Q: The target is the tRNA threonylcarbamoyladenosine biosynthesis protein TsaE, from Actinomycetes.

Target sequence: MQPSNGVDGQQWTRTLTVHSVAELQRFAAGLGGDLAAGDLLILTGGLGAGKTTFTQGLGRGLGVRPGIISPTFVLVRVHPPLSGGPALVHVDAYRLESAADIDDLDLESTMDSSVTVVEWGAGRVEHLAANRLEIRLERPVGSQPVPSSSPETDDDDEPREVLITAFGQRWANTRPAVGLLD

Starting minibinder sequence: SPPSLLAAIVEAVRRYDAGEITFDEFEEALVEIARARGAILELVRDEEGNPAYRFEQPNGRIIVLPRPPRR

Structure prediction before any mutation:
């Protein structure tokens, strides 16, 4: 008998570096193409880490109605499918204060027809699905915003670290978003 | 108990996508979903100018649904 860190529902973990907004979105689109109704994604990352950019890519991969923007002032966005498939339910839980606030959203009753992405859901939503992806987006340690000397986007080439941890049997033999980064 | 605002919206979307209701019936459902729950429903435009439904609940929480294409 062997002790295992991956036996407690965790199937795999993966860390990769994306070097631009375009790379982040391509990875997310590949992942979105692998998602199905009932899938839960818990998305964590600080300000400017790329959560909205990532979700835009996921939406493209899922084939949902475009117009994904951060739900920070909007608690939930429901993106209908364009031609069949699951809706995307995109939640920003940052400003919710308690587990009761999460339960009041009633995400569980929508999940069998949706892919659910919860920004800042760590510690609050894991019970909603046995199968889930936990995705952390981080800027490299010591990275500082560069004072802009250009009017254009000044951090679209800044690298991001992406940590993905998959839980549940749904993910046991999967490697999402193949071909973007190894 | 009655479905939450979120659950009712997602179900209306599912029915529309599946062809079970027409676009007009879908919009009528959204109006009734909002009315039954005391929510304010507005048609708004997002940053790209695309139409979306904005539901503001009595507790101030907001759900947004980009308007799907007519079928």
């Amino acid at each position: 008998m062997q002790p295992s860190n991956g036996v407690d529902g965790q199937q795999w973990t993966r860390t990769l570096t994306v070097h631009s907004v375009a790379e982040l979105q391509r990875f997310a689109a590949g992942l979105g193409g692998d998602l199905a109704a009932g899938d839960l994604l818990i998305l964590t990352g600080g300000l400017g880490a790329g959560k909205t950019t990532f979700t835009q890519g996921l939406g493209r991969g899922l084939g949902v109605r475009p117009g994904i923007i951060s739900p920070t002032f909007v608690l939930v966005r429901v993106h209908p499918p364009l031609s069949g498939g699951p809706a995307l339910v995109h939640v920003d839980a940052y400003r919710l204060e308690s587990a009761a606030d999460i339960d009041d959203l009633d995400l569980e009753s929508t999940m069998d027809s949706s892919v659910t992405v919860v920004e800042w859901g760590a510690g609050r939503v894991e019970h909603l699905a046995a199968n889930r992806l936990e995705i952390r987006l981080e800027r490299p340690v010591g990275s500082q915003p560069v004072p802009s000397s250009s009017p254009e986007t000044d951090d679209d080439d800044e690298p991001r670290e992406v940590l993905i941890t998959a839980f549940g049997q749904r993910w046991a033999n999967t490697r999402p978003a193949v071909g973007l980064l190894d | 108990s009655p479905p939450s605002l979120l659950a009712a919206i997602v179900e209306a979307v599912r029915r529309y996508d599946a062809g079970e209701i027409t676009f007009d019936e879908f919009e009528e459902a959204l109006v009734e979903i909002a009315r039954a729950r005391g929510a304010i429903l507005e048609l708004v435009r997002d940053e790209e100018g695309n139409p979306a439904y904005r539901f503001e609940q009595p507790n101030g929480r907001i759900i947004v649904l980009p308007r799907p294409p007519r079928r």

A: Every structure and binding effect discussed here is a computed prediction, and none has been measured.

Q: In the first round, does the binder mutation R61K sacrifice binding strength?

A: Yes, a great deal of predicted strength is sacrificed. Arg61, on the binder's third strand, lies against target Leu75 and forms a salt bridge with target Asp101. With lysine there, the binder cannot be placed reliably on the target. Lysine keeps the positive charge, so arginine's longer reach and broader hydrogen-bonding group may be what matters. The starting design remains the parent sequence.

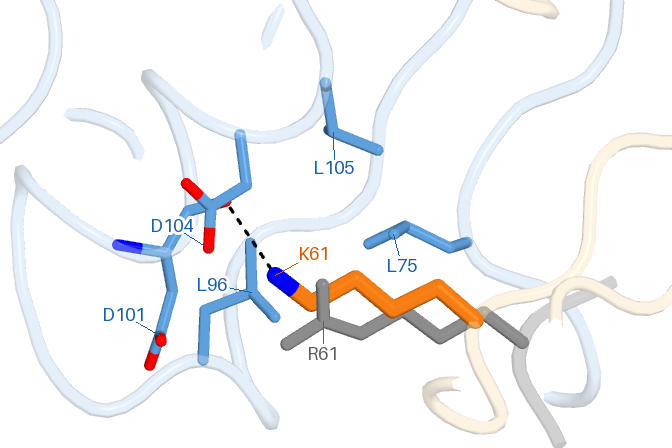
R61K is shown with target Leu75, Asp101 and Asp104, with the old side chain in gray, the new one in orange and target residues in blue. Throughout, dashed lines are the polar contacts of just the one model drawn; the discussion ignores those that don't recur across predictions.

Q: Does V10M favour binding or disfavour it?

A: It strongly disfavours it in the prediction. Val10, in the binder's first helix, nestles against target Val78 and Thr110, while the methionine variant has no dependable bound arrangement. A long, flexible side chain may fit poorly where a short, branched one sits. Val10 stays.

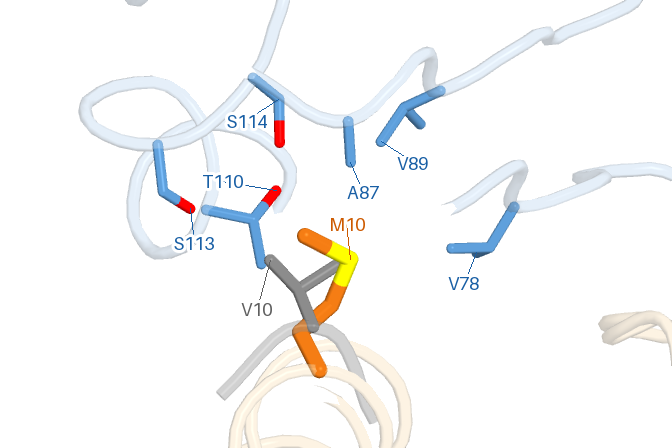
V10M is shown with target Val78, Ala87, Val89 and Thr110.

Q: I only have budget for variants that improve binding. Does E48L qualify?

A: It qualifies; predicted binding goes up sharply. Glu48, in a binder loop, has no lasting contact with the target. Leucine there reaches target Gly67 and Ile69, and binder Asp46 also comes to rest against that isoleucine. A nonpolar side chain probably suits this stretch of target loop because it can cover the surface without burying a charge. E48L joins the parent sequence.

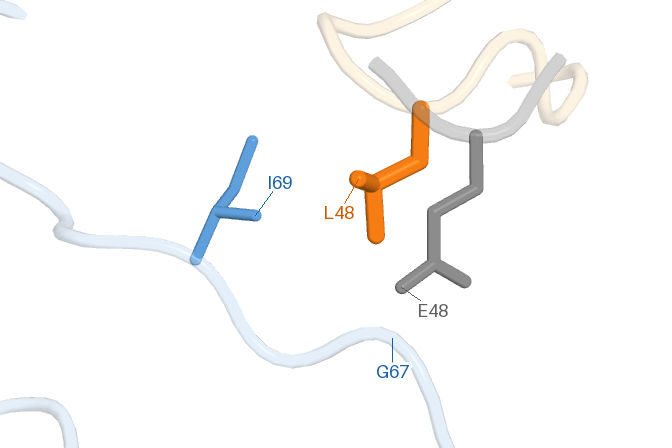
E48L is shown with target Gly67 and Ile69.

Q: Does L48Y improve binding to the target?

A: No, it makes predicted binding worse. Tyrosine does not keep leucine's hold on target Gly67 and Ile69, and binder Asp46 loses its contact with Ile69 too. Since neither glutamate nor tyrosine settles here, the site seems to prefer a moderately sized aliphatic group. Leu48 is retained.

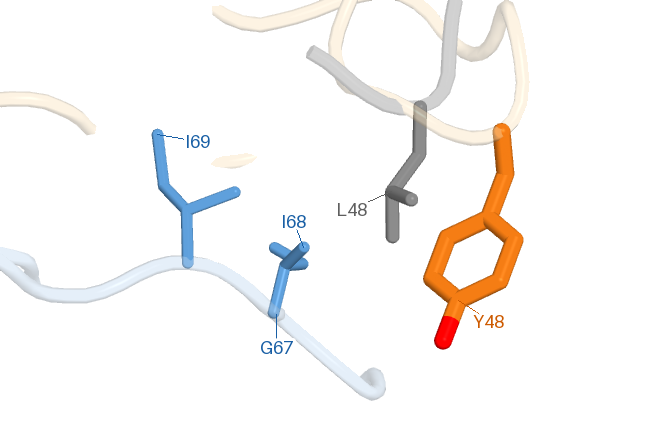
L48Y is shown with target Gly67, Ile68 and Ile69.

Q: What does L6G+L65I do to binding?

A: It greatly weakens modelled binding. In the parent sequence, Leu6 on the first helix meets target Leu107 and Thr110, while Leu65 on the third strand meets target Val78 and Pro80. The variant gives no trustworthy complex. Glycine removes a hydrophobic side chain and can loosen a helix, and isoleucine moves a branch closer to the backbone. Either could contribute, so the loss cannot be pinned on one. Both are dropped.

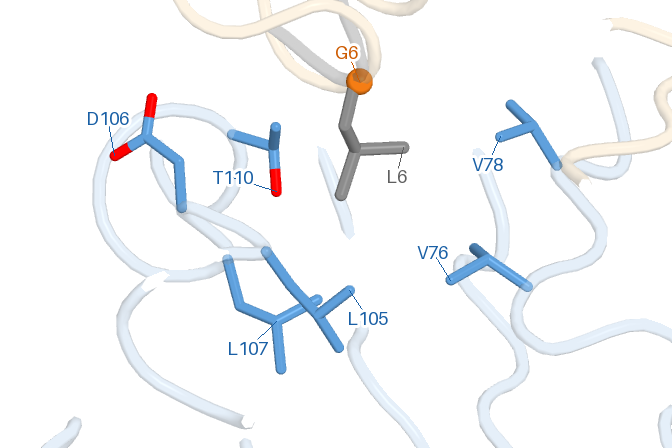
L6G is shown with target Val76, Leu107 and Thr110, with the variant laid onto the earlier design's pose.

Q: Claim: the R14Q+E47D variant is a better binder than the parent sequence. Agree or disagree?

A: Disagree; it is predicted to bind worse. Arg14 in the binder's first helix only grazes target Ser113, and glutamine makes fuller contact with it. In the binder loop, Asp47 touches target Ile69 as Glu47 does. Binder Arg61 even gains a salt bridge with target Asp104. These contacts do not explain the decline, and neither mutation is carried forward.

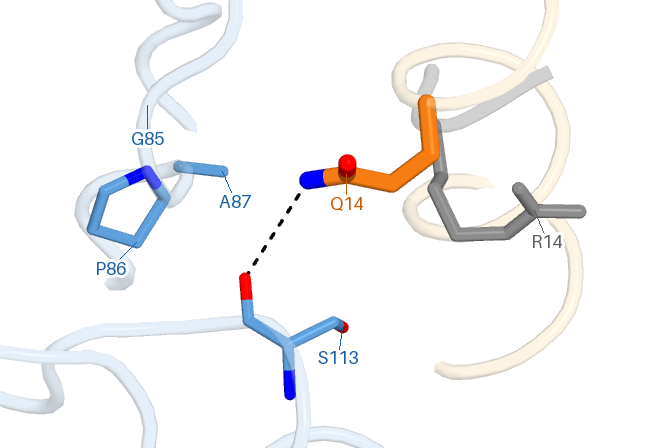
R14Q is shown with target Gly85, Pro86, Ala87 and Ser113.

Q: Does V10F sacrifice binding strength?

A: Yes, computed strength falls steeply. Phenylalanine keeps valine's contacts with target Val78 and Thr110 and extends to Ala87, Val89 and Ser114. However, binder Asp17 loses both its contact with target Pro81 and its hydrogen bond to the backbone of target Gly84, and binder Pro68 parts from target Pro80.

The ring may wedge neighbouring parts of the interface apart. Together with the methionine result, this suggests that position 10 has little room for extra bulk. The parent sequence keeps valine.

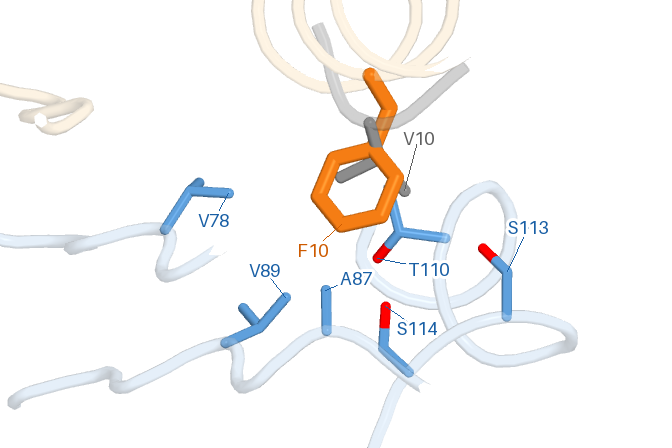
V10F is shown with target Val78, Ala87, Val89, Thr110 and Ser114.

Q: With Leu48 now in the parent sequence, does R61K favour binding or disfavour it?

A: It disfavours it, by the prediction. Lysine still leans on target Leu75, but arginine's salt bridge with target Asp101 is gone. A positive charge alone is apparently not enough, perhaps because the charged group must also meet the carboxylate at a suitable distance and angle. Arg61 stays.

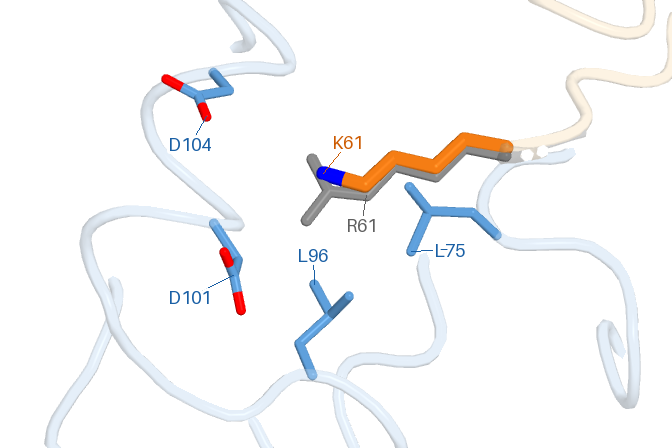
R61K is shown with target Leu75, Leu96, Asp101 and Asp104.

Q: My budget covers only variants that improve binding. Does V13R qualify?

A: It doesn't; expected binding goes down a long way. Val13 in the first helix sits against target Pro80, and with arginine no convincing binding mode emerges. A proline ring offers a small nonpolar surface, which plausibly suits valine better than a long, charged side chain. The mutation is set aside.

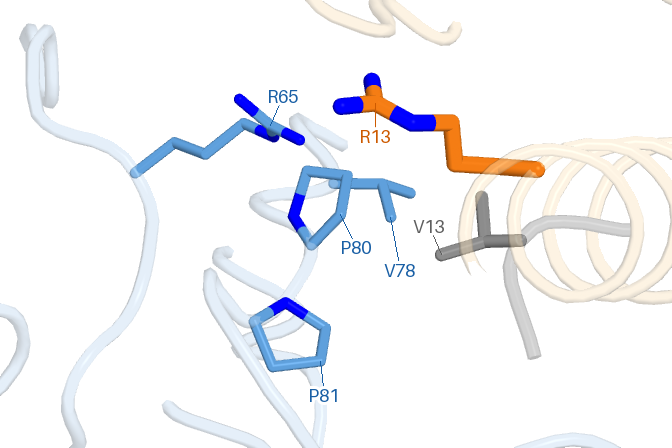
V13R is shown with target Arg65, Val78, Pro80 and Pro81.

Q: Does L6E improve binding to the target?

A: No, it makes predicted binding far worse. Binder Leu6 fits against target Leu107 and Thr110, whereas glutamate leaves the binder's placement uncertain. Burying a carboxylate beside a leucine is likely to be costly. This round changes position 6 alone, so it is more direct evidence than the earlier pair that Leu6 matters. The leucine is kept.

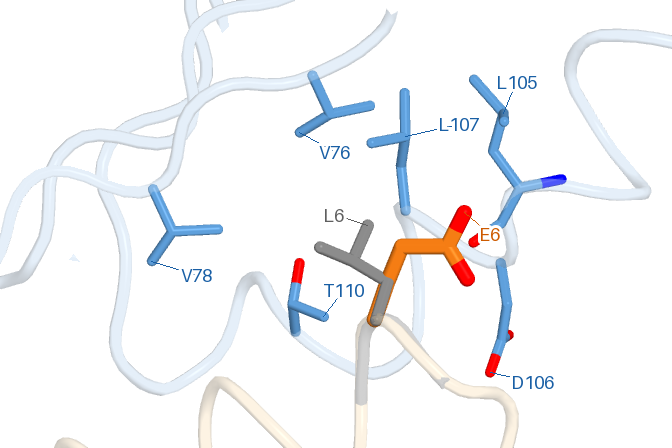
L6E is shown with target Asp106, Leu107 and Thr110, with the variant superimposed on the earlier design's pose.

Q: What does P68E do to binding?

A: Nothing notable; modelled binding holds steady. Pro68, in the loop near the binder's C-terminus, rests on target Pro80. Glutamate only brushes target Arg65 and Pro81, but binder Pro66 picks up a contact with target Pro80, which may compensate. The parent sequence is unchanged.

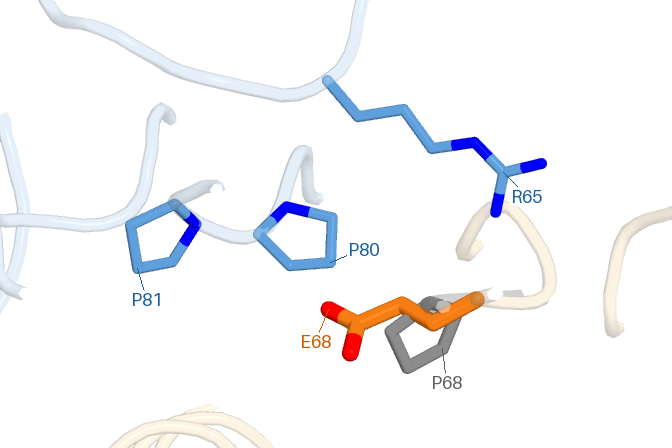
P68E is shown with target Arg65, Pro80 and Pro81.

Q: Claim: E28R+V44I makes a better binder than the parent sequence. Agree or disagree?

A: Agree, it is predicted to bind better. Position 28 is in the binder's second helix and position 44 in its first strand. Neither engages the target consistently before or after mutation, so the contacts offer no explanation. An effect on the binder's own packing or overall charge is possible, and neither mutation can be credited alone. Both enter the parent sequence alongside E48L.

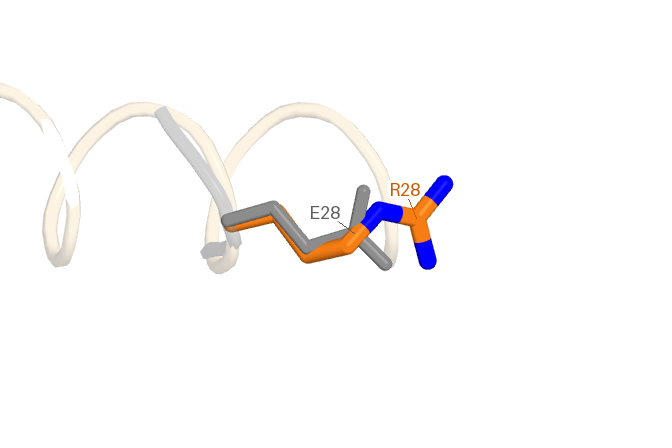
E28R is shown on the binder, with no target residue near enough to be drawn.

Q: On this updated parent sequence, does R61K sacrifice binding strength?

A: Yes, predicted strength is sacrificed. Once more, lysine preserves the contact with target Leu75 and gives up the salt bridge with target Asp101. The preference for arginine holds across three backgrounds, which supports the inference that this charge pairing matters. Arg61 remains.

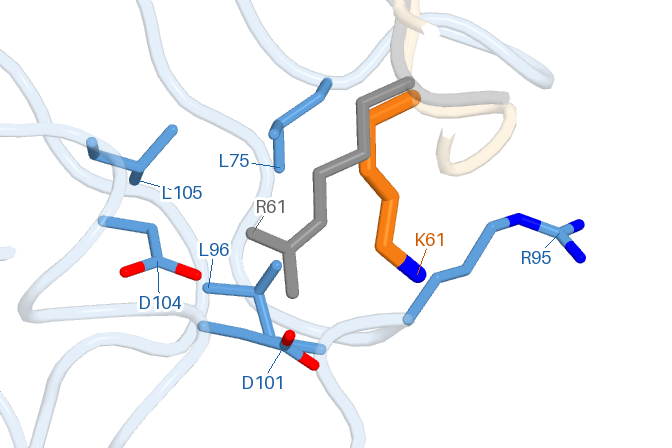
R61K is shown with target Leu75, Arg95, Asp101 and Asp104.

Q: Does P66Q favour binding or disfavour it?

A: It favours it in the prediction. In this parent sequence, binder Pro66 at the end of the third strand lies against target Arg65. Glutamine keeps that contact and adds hydrogen bonds to target His79 and to the backbone of the target's own Pro66. Its backbone also hydrogen-bonds with that of target Val78. Elsewhere, binder Leu6 gains contact with target Val76, while binder Leu65 loses target Pro80.

Proline has no backbone amide hydrogen to donate, so replacing it probably lets the pairing between binder and target strands run further. P66Q is carried forward.

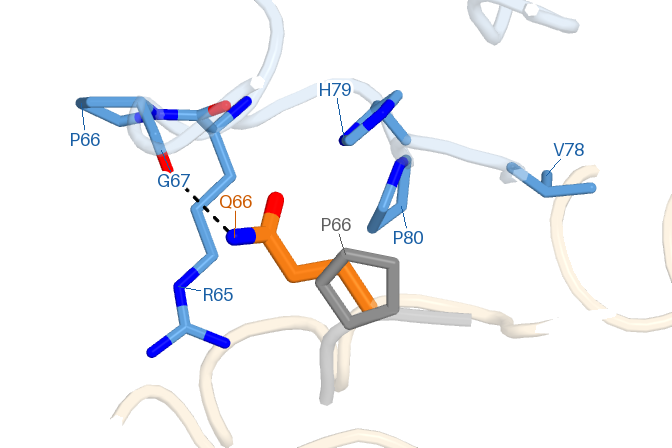
P66Q is shown with target Arg65, Pro66, Val78 and His79.

Q: I can only afford variants that improve binding. Does E47I qualify?

A: It doesn't; computed binding is flat. Glu47 in the binder loop touches target Ile69 and forms a salt bridge with target Arg77. Isoleucine keeps only the Ile69 contact. The bridge may be worth little because water competes for both charges, or nonpolar contact may offset its loss. Glu47 stays.

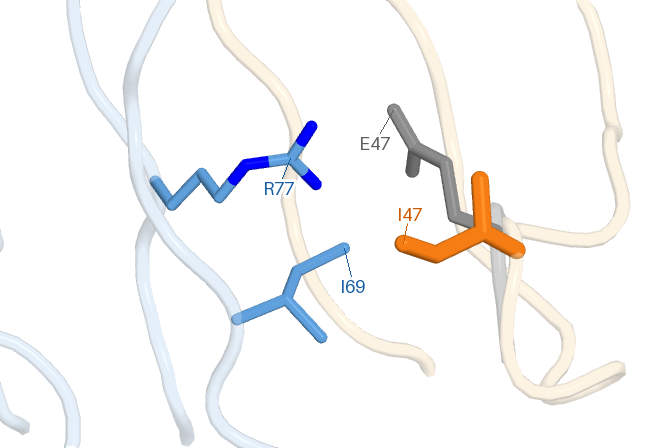
E47I is shown with target Ile69 and Arg77.

Q: Does Q66R improve binding to the target?

A: No, it's predicted to be roughly neutral. Arginine keeps the backbone hydrogen bond with target Val78 and the contact with target Arg65, although that brings two positive charges close. It gives up glutamine's hydrogen bonds to target Pro66 and His79 but reaches target Pro80, and binder Pro69 gains contact with target Arg65.

The backbone bond that both residues make may matter more than either side chain, though the new contacts could also be balancing the losses. The parent sequence keeps Gln66.

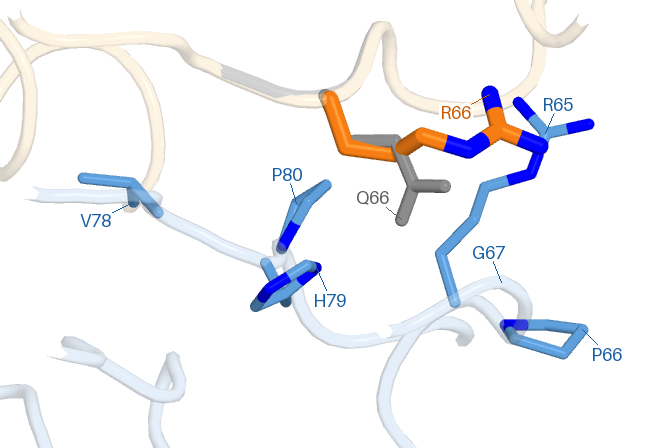
Q66R is shown with target Arg65, Pro66, Val78, His79 and Pro80.

Q: What does E47Y do to binding?

A: Very little; expected binding stays level. Like isoleucine, tyrosine maintains glutamate's contact with target Ile69 and loses the salt bridge with target Arg77. That bridge again looks dispensable, but replacing it brings no advantage, so the mutation is not adopted.

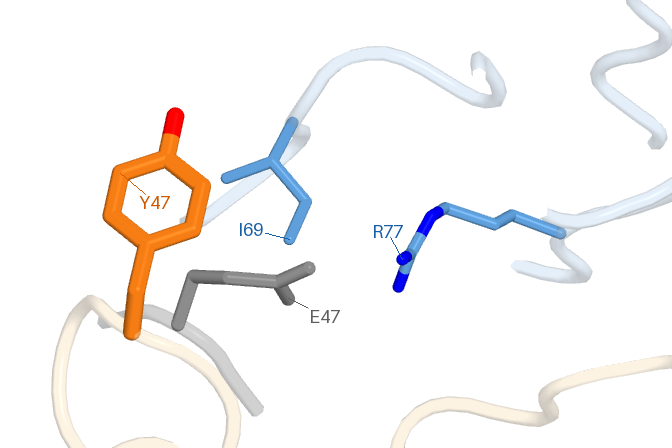
E47Y is shown with target Ile69 and Arg77.

Q: Which design comes out best overall?

A: The one carrying E28R+V44I+E48L+P66Q. It is predicted to bind far better than the starting design, and its interface is modelled with confidence.

Final sequence: SPPSLLAAIVEAVRRYDAGEITFDEFERALVEIARARGAILELIRDELGNPAYRFEQPNGRIIVLQRPPRR

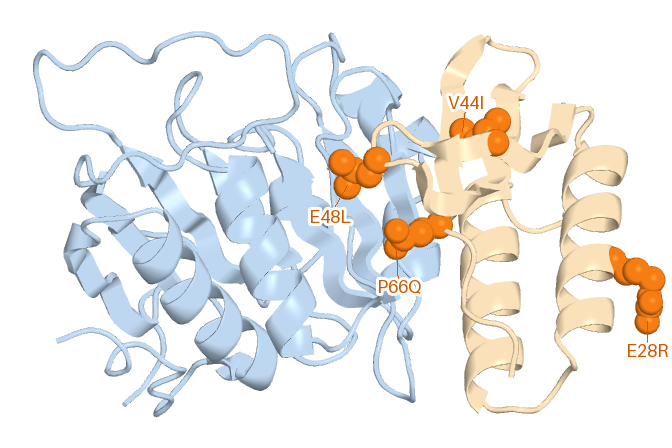
The whole final complex is shown with the target in pale blue, the binder in pale orange and the side chains that differ from the start as orange spheres.

Q: What does this target want from a binder?

A: The predictions favour a binder strand whose backbone pairs with target Leu75, Val76 and Val78, here through binder Ile62, Val64 and Gln66. At position 66, glutamine does better than proline, and arginine serves about as well as glutamine. Position 61 calls for arginine, which reaches target Asp101 and Asp104 in the final design.

They also favour aliphatic side chains matched to the space available: binder Leu6 against target Leu107 and Thr110, binder Val10 against target Val78 and Thr110, and binder Val13 against target Pro80. Binder Leu48, against target Gly67 and Ile69, gives the largest predicted gain.

The substitutions to avoid are glutamate at binder position 6, methionine or phenylalanine at 10, arginine at 13, glutamate or tyrosine at 48, and lysine at 61. There is more freedom at 47, which accepts isoleucine or tyrosine, and at 68, which accepts glutamate. Arg28 and Ile44 are worth keeping as a pair, although their predicted benefit is unexplained.